Client: The target is biogenesis of lysosome-related organelles complex 1 subunit 5, from Suillineae.

Target sequence: MPILPSNRKGDSLHSLEARARTTSAAVRIESTNLVEEVDAHINSAQTTLARIKELHEASCSELSARLQSNENIHTLCAAYSPLFDDVIHQRIQSVDTMKAIAHASEVEMRKSRRRLMENAKARLDGARERHKLAVDASELVKHYKALVLAN

Starting minibinder: GDDDVEQADNNPYLDDIREQLIQAVKEEPGILPEVEQEMIDEIKEAIEMIEEAGLDADEIEEMADLVVEILFNLLMLNNISILRRQLGLS

Co-folded model of the target and the binder:
């Protein structure tokens, strides 16, 4: 029965490296998907807005051509245009809000990345210095014990 | 005299690293609670693997850097998930 001892050092490093690669790949995939989805959503909203403006202009032109003979329709058409302008304004504001959210989120992601990396590295540096001091103290004690025993 | 000043006793160093990384995660604002717990669990699992492997201090430093990279990736996935929700995306 061949029982081969596993290389725990190599296995641990390989496993953590694989996990780092897997999570990094997931970030790349999700980032790409998000950019594509946001672009598609914004483009769709802008296309819809352009089509609505085009339809509105065509409707106003058609109604104006027919209004020459009917004052009641002329009054209705005049009231309709401000309501349509409000809808267009609200949709433009919605698109601008979405762009602002995406930009602000990108800025916050960069800040969040830097903040976590800097904080974790500083804390690990502190841990390394505390460990080095403990090792140095232990080595000094070991040297002192060797000197005393050699006497 | 006890002669155990060798690196076999790196448990205090690993305990310190674990605590410091967990604190760094808790200090980061905006992490969803389930992602925060996932990040803390990842730290605990990674430190357990390092401890069982019996790595020396230099190797522990390398592995700790990899743990930070994993935490960064999990944070980025958290931030992407939050943005997706803010934009009404699935």

Consultant: Every structure and binding effect here is computed, not measured.

Client: Is the interaction likely to be reinforced by the binder replacements Q20E+E52P+V67H?

Consultant: No, likely undermined. Q20 hydrogen-bonds to target R123, E52's backbone bonds to target R8, and V67 grazes target L16. The variant has no reliable pose, so its contacts are unknown, though proline could disturb helix 2.

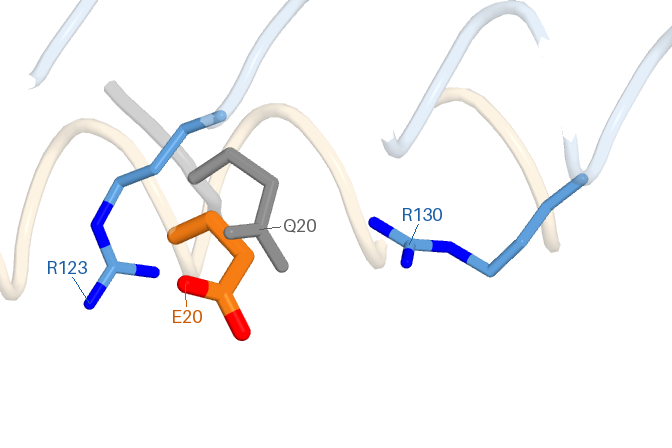
Q20E near target R123 and R130, with the old side chain gray, the new orange and target residues blue. Each close-up shows one of several predicted models, with close polar atoms joined by dashes; the description keeps to bonds found in a majority of the models.

Client: Is D2E+A24D+E61L+I70Q likely to strengthen binding?

Consultant: No, it probably weakens it greatly, and the pose becomes uncertain. In the incumbent, A24 rests on target A120, I70 on target R19 and A20, and E61 pairs with target R128. Making packed positions polar while removing a salt bridge may be too costly.

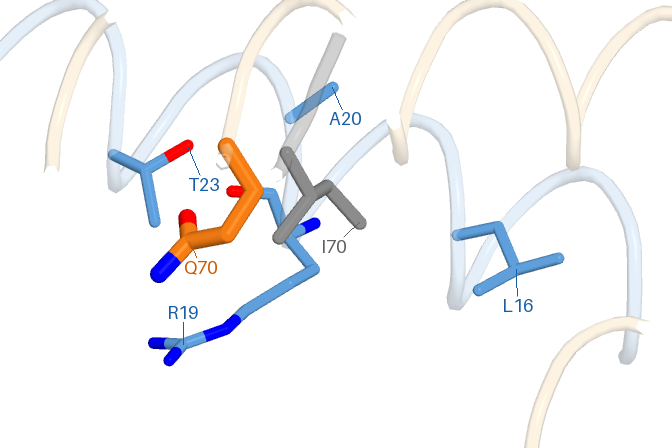
I70Q beside target L16, R19, A20 and T23.

Client: In what direction, if any, would N79H move binding?

Consultant: Upward, by prediction, making this the incumbent. Like asparagine, this helix 3 histidine touches target M109 and hydrogen-bonds to target S112, but it also packs against that serine. Binder F72 gains target L116 and M117, although binder L83 loses M109. The ring plausibly fills more space while preserving the bond.

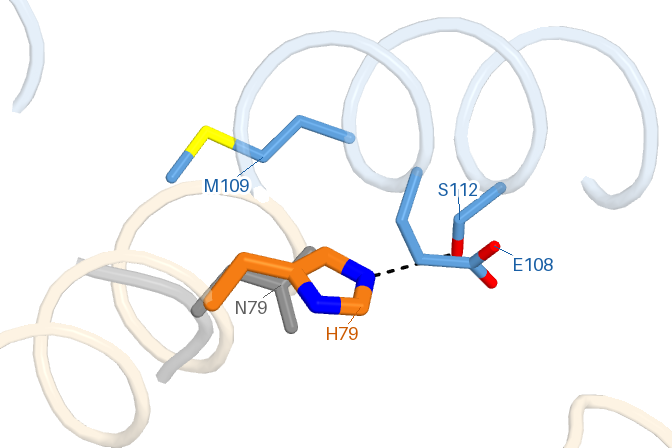
N79H with target E108, M109 and S112.

Client: Would P29I+I50K+L66E+R84H help or hurt the interaction?

Consultant: It is expected to hurt badly, with no dependable pose. I50 and L66 cover target L16, a hydrophobic spot poorly suited to charges. R84 forms salt bridges with target E30 and E37, which histidine would struggle to keep, and P29 touches target R115. Any of these replacements could contribute.

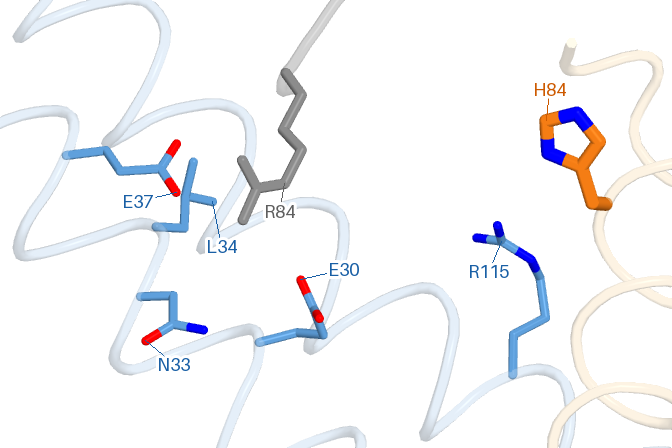
R84H with target E30, N33, L34, E37 and R115.

Client: Does E42K+I50M+L55M improve complementarity at the interface?

Consultant: No, predicted binding worsens sharply. In helix 2, K42 gives up the salt bridge to target R19, and M50 only brushes target L16. In the following loop, M55 keeps target K9 but loses L13. Charge reversal and looser packing may both matter.

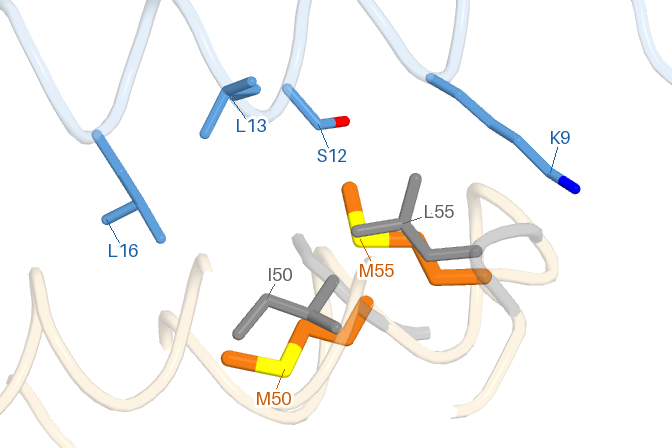
L55M and I50M with target K9, S12, L13 and L16.

Client: Hypothetically, would G54K+M63E+F72L make the binder worse or better?

Consultant: Better, in the prediction, and all three enter the incumbent. Loop residue K54 gains a backbone hydrogen bond to target K9. E63 still packs on target L13 and L16, and L72 on target R113, L116 and M117, so leucine covers the ring's partners. Binder L83 regains target M109 while some other packing is lost. No single replacement can take the credit.

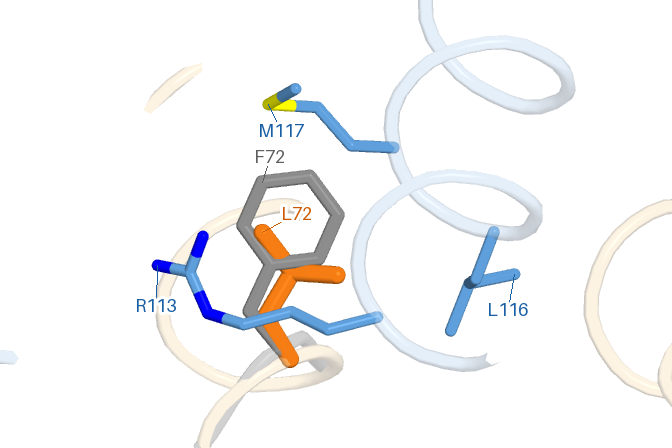
F72L against target R113, L116 and M117.

Client: Is the interaction likely to be reinforced by L89W?

Consultant: No, likely left as is. Near the binder's end, leucine touches target H41. Tryptophan adds a hydrogen bond to it and reaches target E37 and V38, but extra contact at this edge seems to buy nothing.

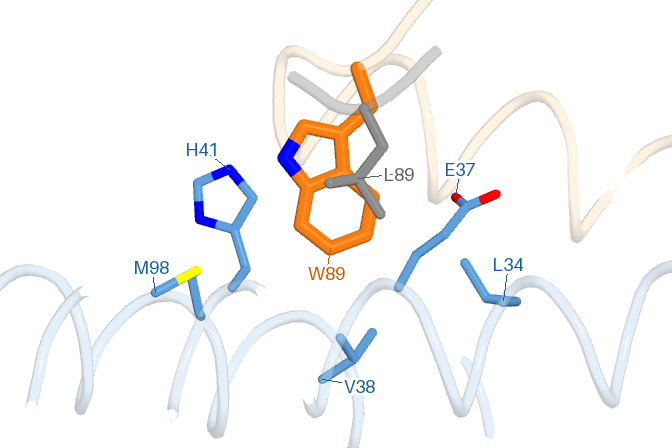
L89W with target L34, E37, V38, H41 and M98.

Client: Is E45D+H79R+L83I likely to strengthen binding?

Consultant: No, it probably weakens it. The shorter D45 loses the salt bridge to target R19. R79 keeps the hydrogen bond to target S112 but stops packing on it, and puts positive charge near target R115, a possible repulsion. I83 retains leucine's partners.

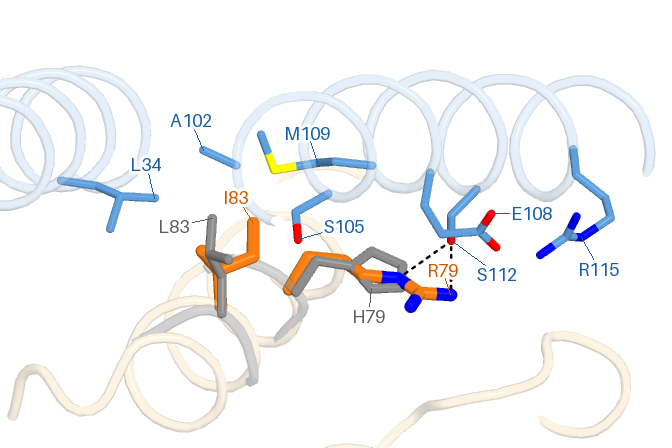
L83I and H79R with target L34, A102, S105, E108, M109, S112 and R115.

Client: In what direction would L21R+E28L+E59L+L77F move binding?

Consultant: Steeply downward, by prediction, with no trustworthy pose. Leucine cannot reproduce loop residue E28's hydrogen bond to target S112 or salt bridge to target R115. Arginine at 21 may suit target L124 poorly, and phenylalanine could crowd L77's place on target A26, V27 and E30.

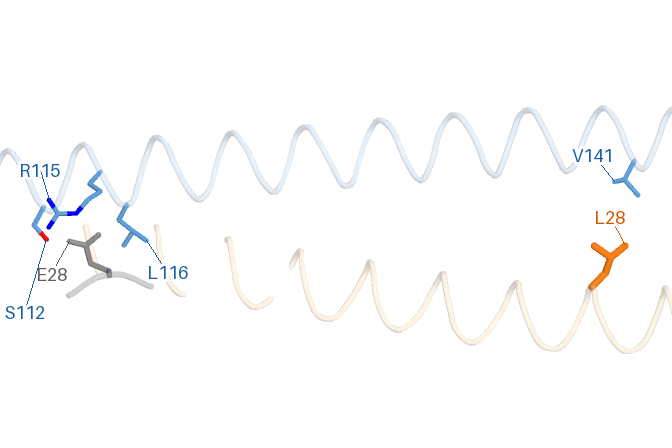
E28L with target S112, R115, L116 and V141.

Client: Would V5E help or hurt?

Consultant: Neither is expected. Early in helix 1, neither valine nor glutamate makes lasting contact with the target.

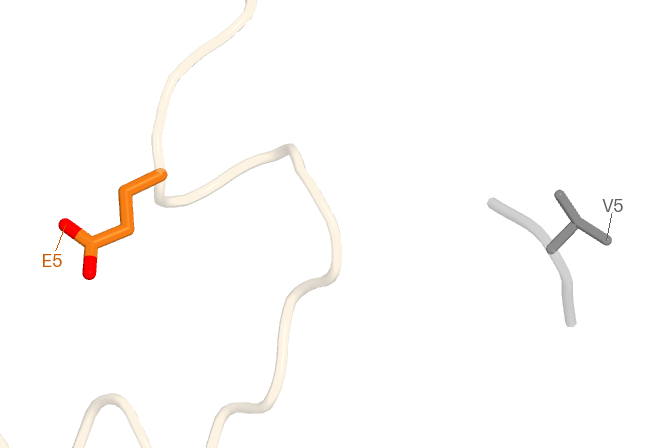
V5E, with no target residue close enough to draw.

Client: Does D9L improve complementarity?

Consultant: No, computed binding is essentially unchanged. Aspartate has no steady partner, whereas leucine packs on target A134 and V135, and binder D2 pairs with target K142. The contacts don't explain the lack of gain, and the replacement is left out here.

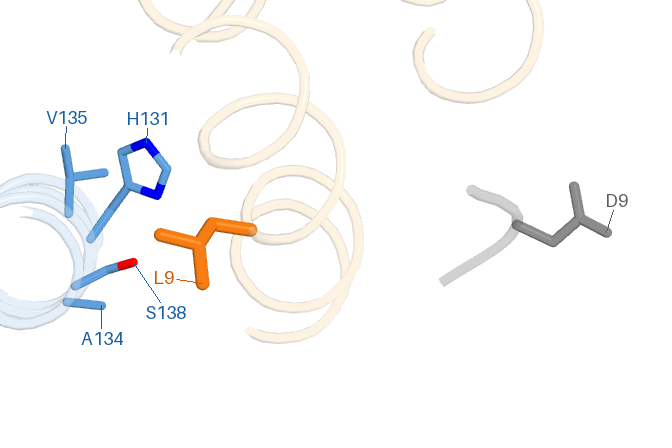
D9L with target H131, A134, V135 and S138.

Client: Hypothetically, would Q20R+E59K+N73S make the binder worse or better?

Consultant: Worse, as modelled. R20 bonds to target R123's backbone and packs more widely, but approaches the likewise positive target R130. In helix 3, S73 loses the hydrogen bond to target T23 and packing on S24 and V27. Position 59 stays unengaged. Repulsion and lost packing are both plausible causes.

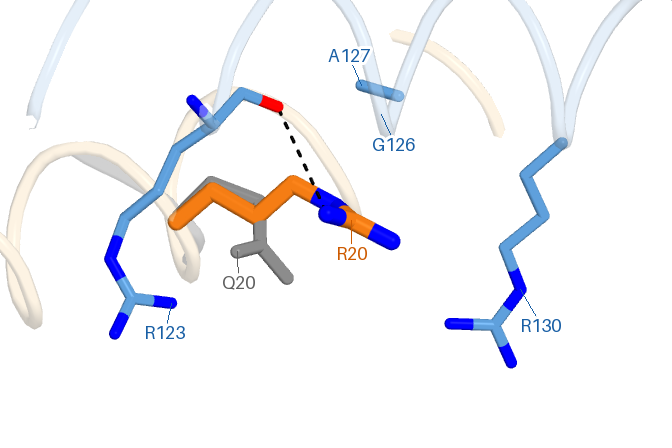
Q20R with target R123, G126, A127 and R130.

Client: Is the interaction likely to be reinforced by L83F?

Consultant: No, likely left as is. Phenylalanine keeps leucine's contacts with target L34, S105 and M109 and adds V38, I101 and A102. There is room for a ring, but leucine apparently suffices.

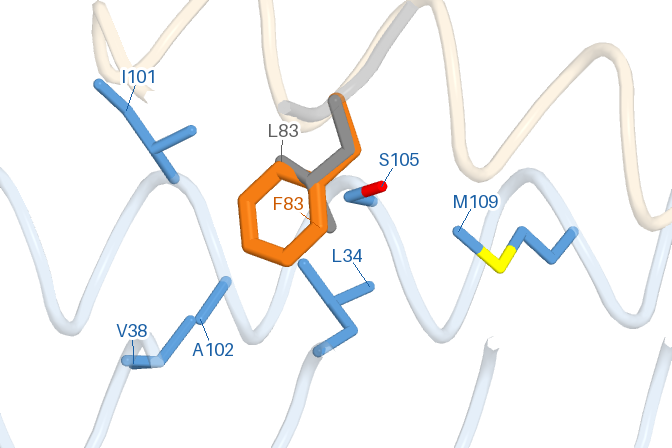
L83F with target L34, V38, I101, A102, S105 and M109.

Client: Is I17L+L21V+Q23N+M76K likely to strengthen binding?

Consultant: No, it probably weakens it severely, leaving the pose unresolved. I17 and L21 pack on target L124, and Q23 skims target R123. M76 lies against target V27, M109 and R113, where lysine would bring charge among hydrophobic groups and beside an arginine. That is a suspect, though not an isolated one.

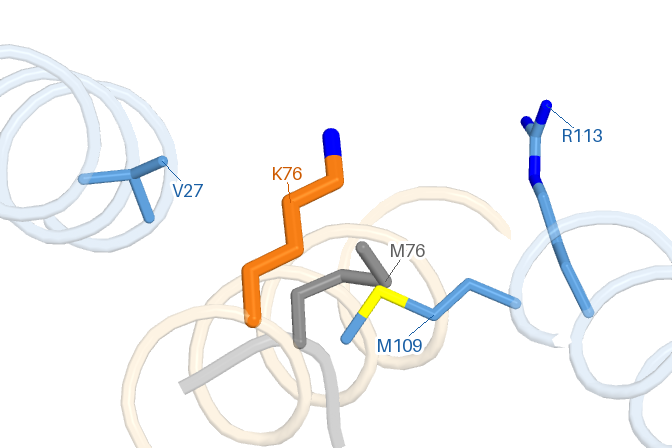
M76K with target V27, M109 and R113.

Client: In what direction would E63S+N73Y+L77N move binding?

Consultant: It is predicted to stay put. S63 only grazes target L13 and L16, and N77 only grazes target V27 and E30. Y73 loses the hydrogen bond to target T23 but, unlike serine, keeps packing on S24 and V27. That bond therefore seems dispensable in this combination.

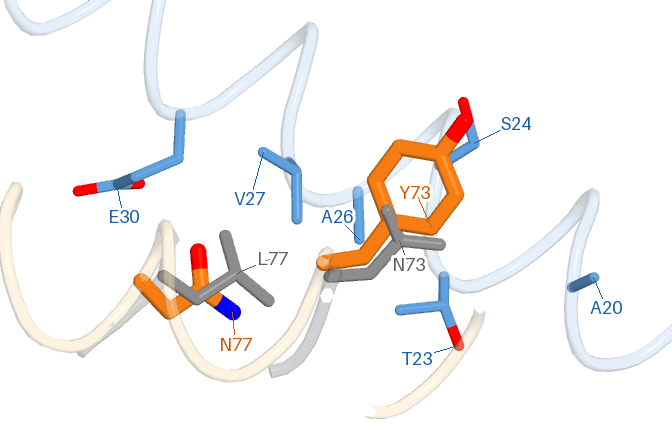
N73Y and L77N with target A20, T23, S24, A26, V27 and E30.

Client: Would L89K help or hurt?

Consultant: Neither, in the prediction. Lysine lets go of target H41. Together with the tryptophan trial, this suggests the position contributes little.

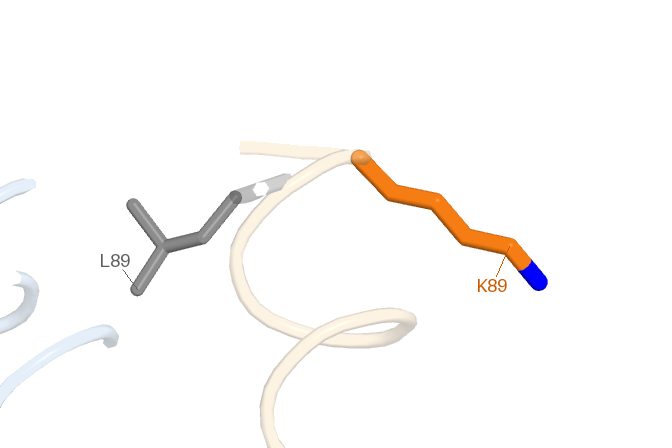
L89K, with no target residue near enough to show.

Client: Does D9L+M49R+E51K+I80Q improve complementarity?

Consultant: Yes, predicted binding improves, and this becomes the incumbent. L9 packs on target A134 and V135. R49 exchanges methionine's backbone bond to target S12 for a hydrogen bond to S15, still touching S12. Q80 keeps isoleucine's contact with target E30, bonds to V27's backbone and reaches L34 and M109. K51 has no steady partner, and binder E38 takes over from E45 at target R19. Since D9L alone is neutral, the gain presumably needs some of the other replacements.

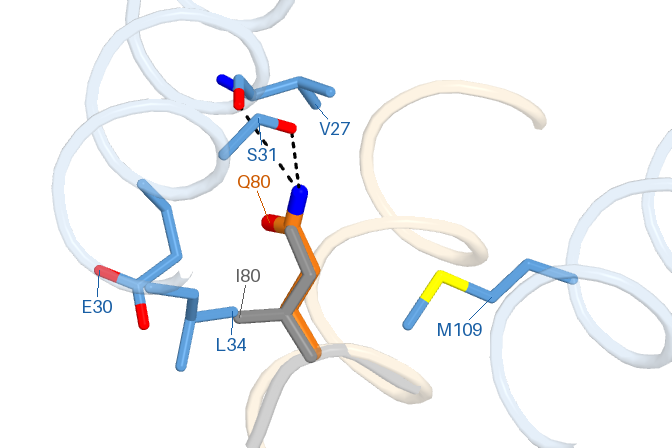
I80Q with target V27, E30, S31, L34 and M109.

Client: Hypothetically, would V5D make the binder worse or better?

Consultant: Neither, as computed, so the incumbent stays. Valine skims target S138, E139 and K142, while aspartate forms a salt bridge with K142. Binder E38 loses its bridge to target R19, which may offset the gain.

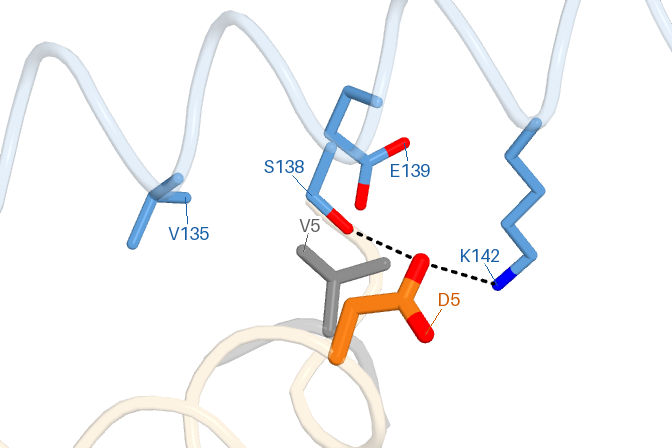
V5D with target V135, S138, E139 and K142.

Client: Which design comes out best?

Consultant: The one carrying D9L+M49R+E51K+G54K+M63E+F72L+N79H+I80Q, with a confidently modelled interface and far better predicted binding than the start.

Final sequence: GDDDVEQALNNPYLDDIREQLIQAVKEEPGILPEVEQEMIDEIKEAIERIKEAKLDADEIEEEADLVVEILLNLLMLNHQSILRRQLGLS

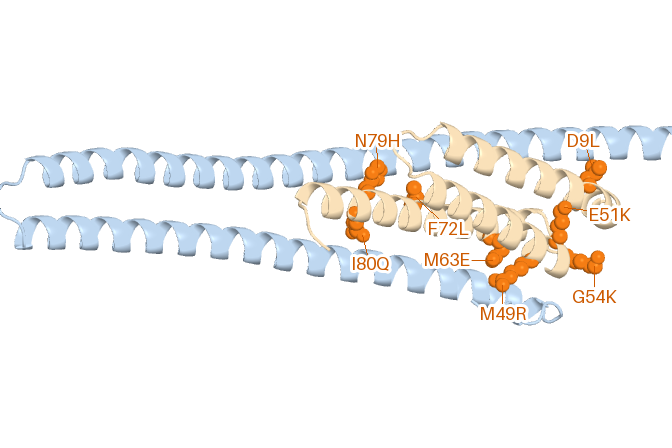
The final complex, with the target pale blue, the binder pale orange and changed side chains as orange spheres.

Client: What does this target want from a binder?

Consultant: The predictions favor a hydrophobic core: binder I17 and L21 on target L124, A24 on target A120, I50 on target L16, I70 on target A20, and L72 and M76 around target L116 and M109. Around it, they favor acidic binder residues at 28, 42 and 61 facing target R115, R19 and R128, and binder R84 facing target E30 and E37. This rests on contacts and grouped replacements, so individual roles remain inferences.

The clearest single preference is histidine at binder 79, packing on and bonding to target S112. The hydrogen-bonding R49 and Q80 belong to a favored combination. The predictions argue against adding charges to the core, stripping its surrounding salt bridges, or placing arginines near the target's own. Extra contacts at binder 5, 9, 83 or 89 bring no predicted gain by themselves.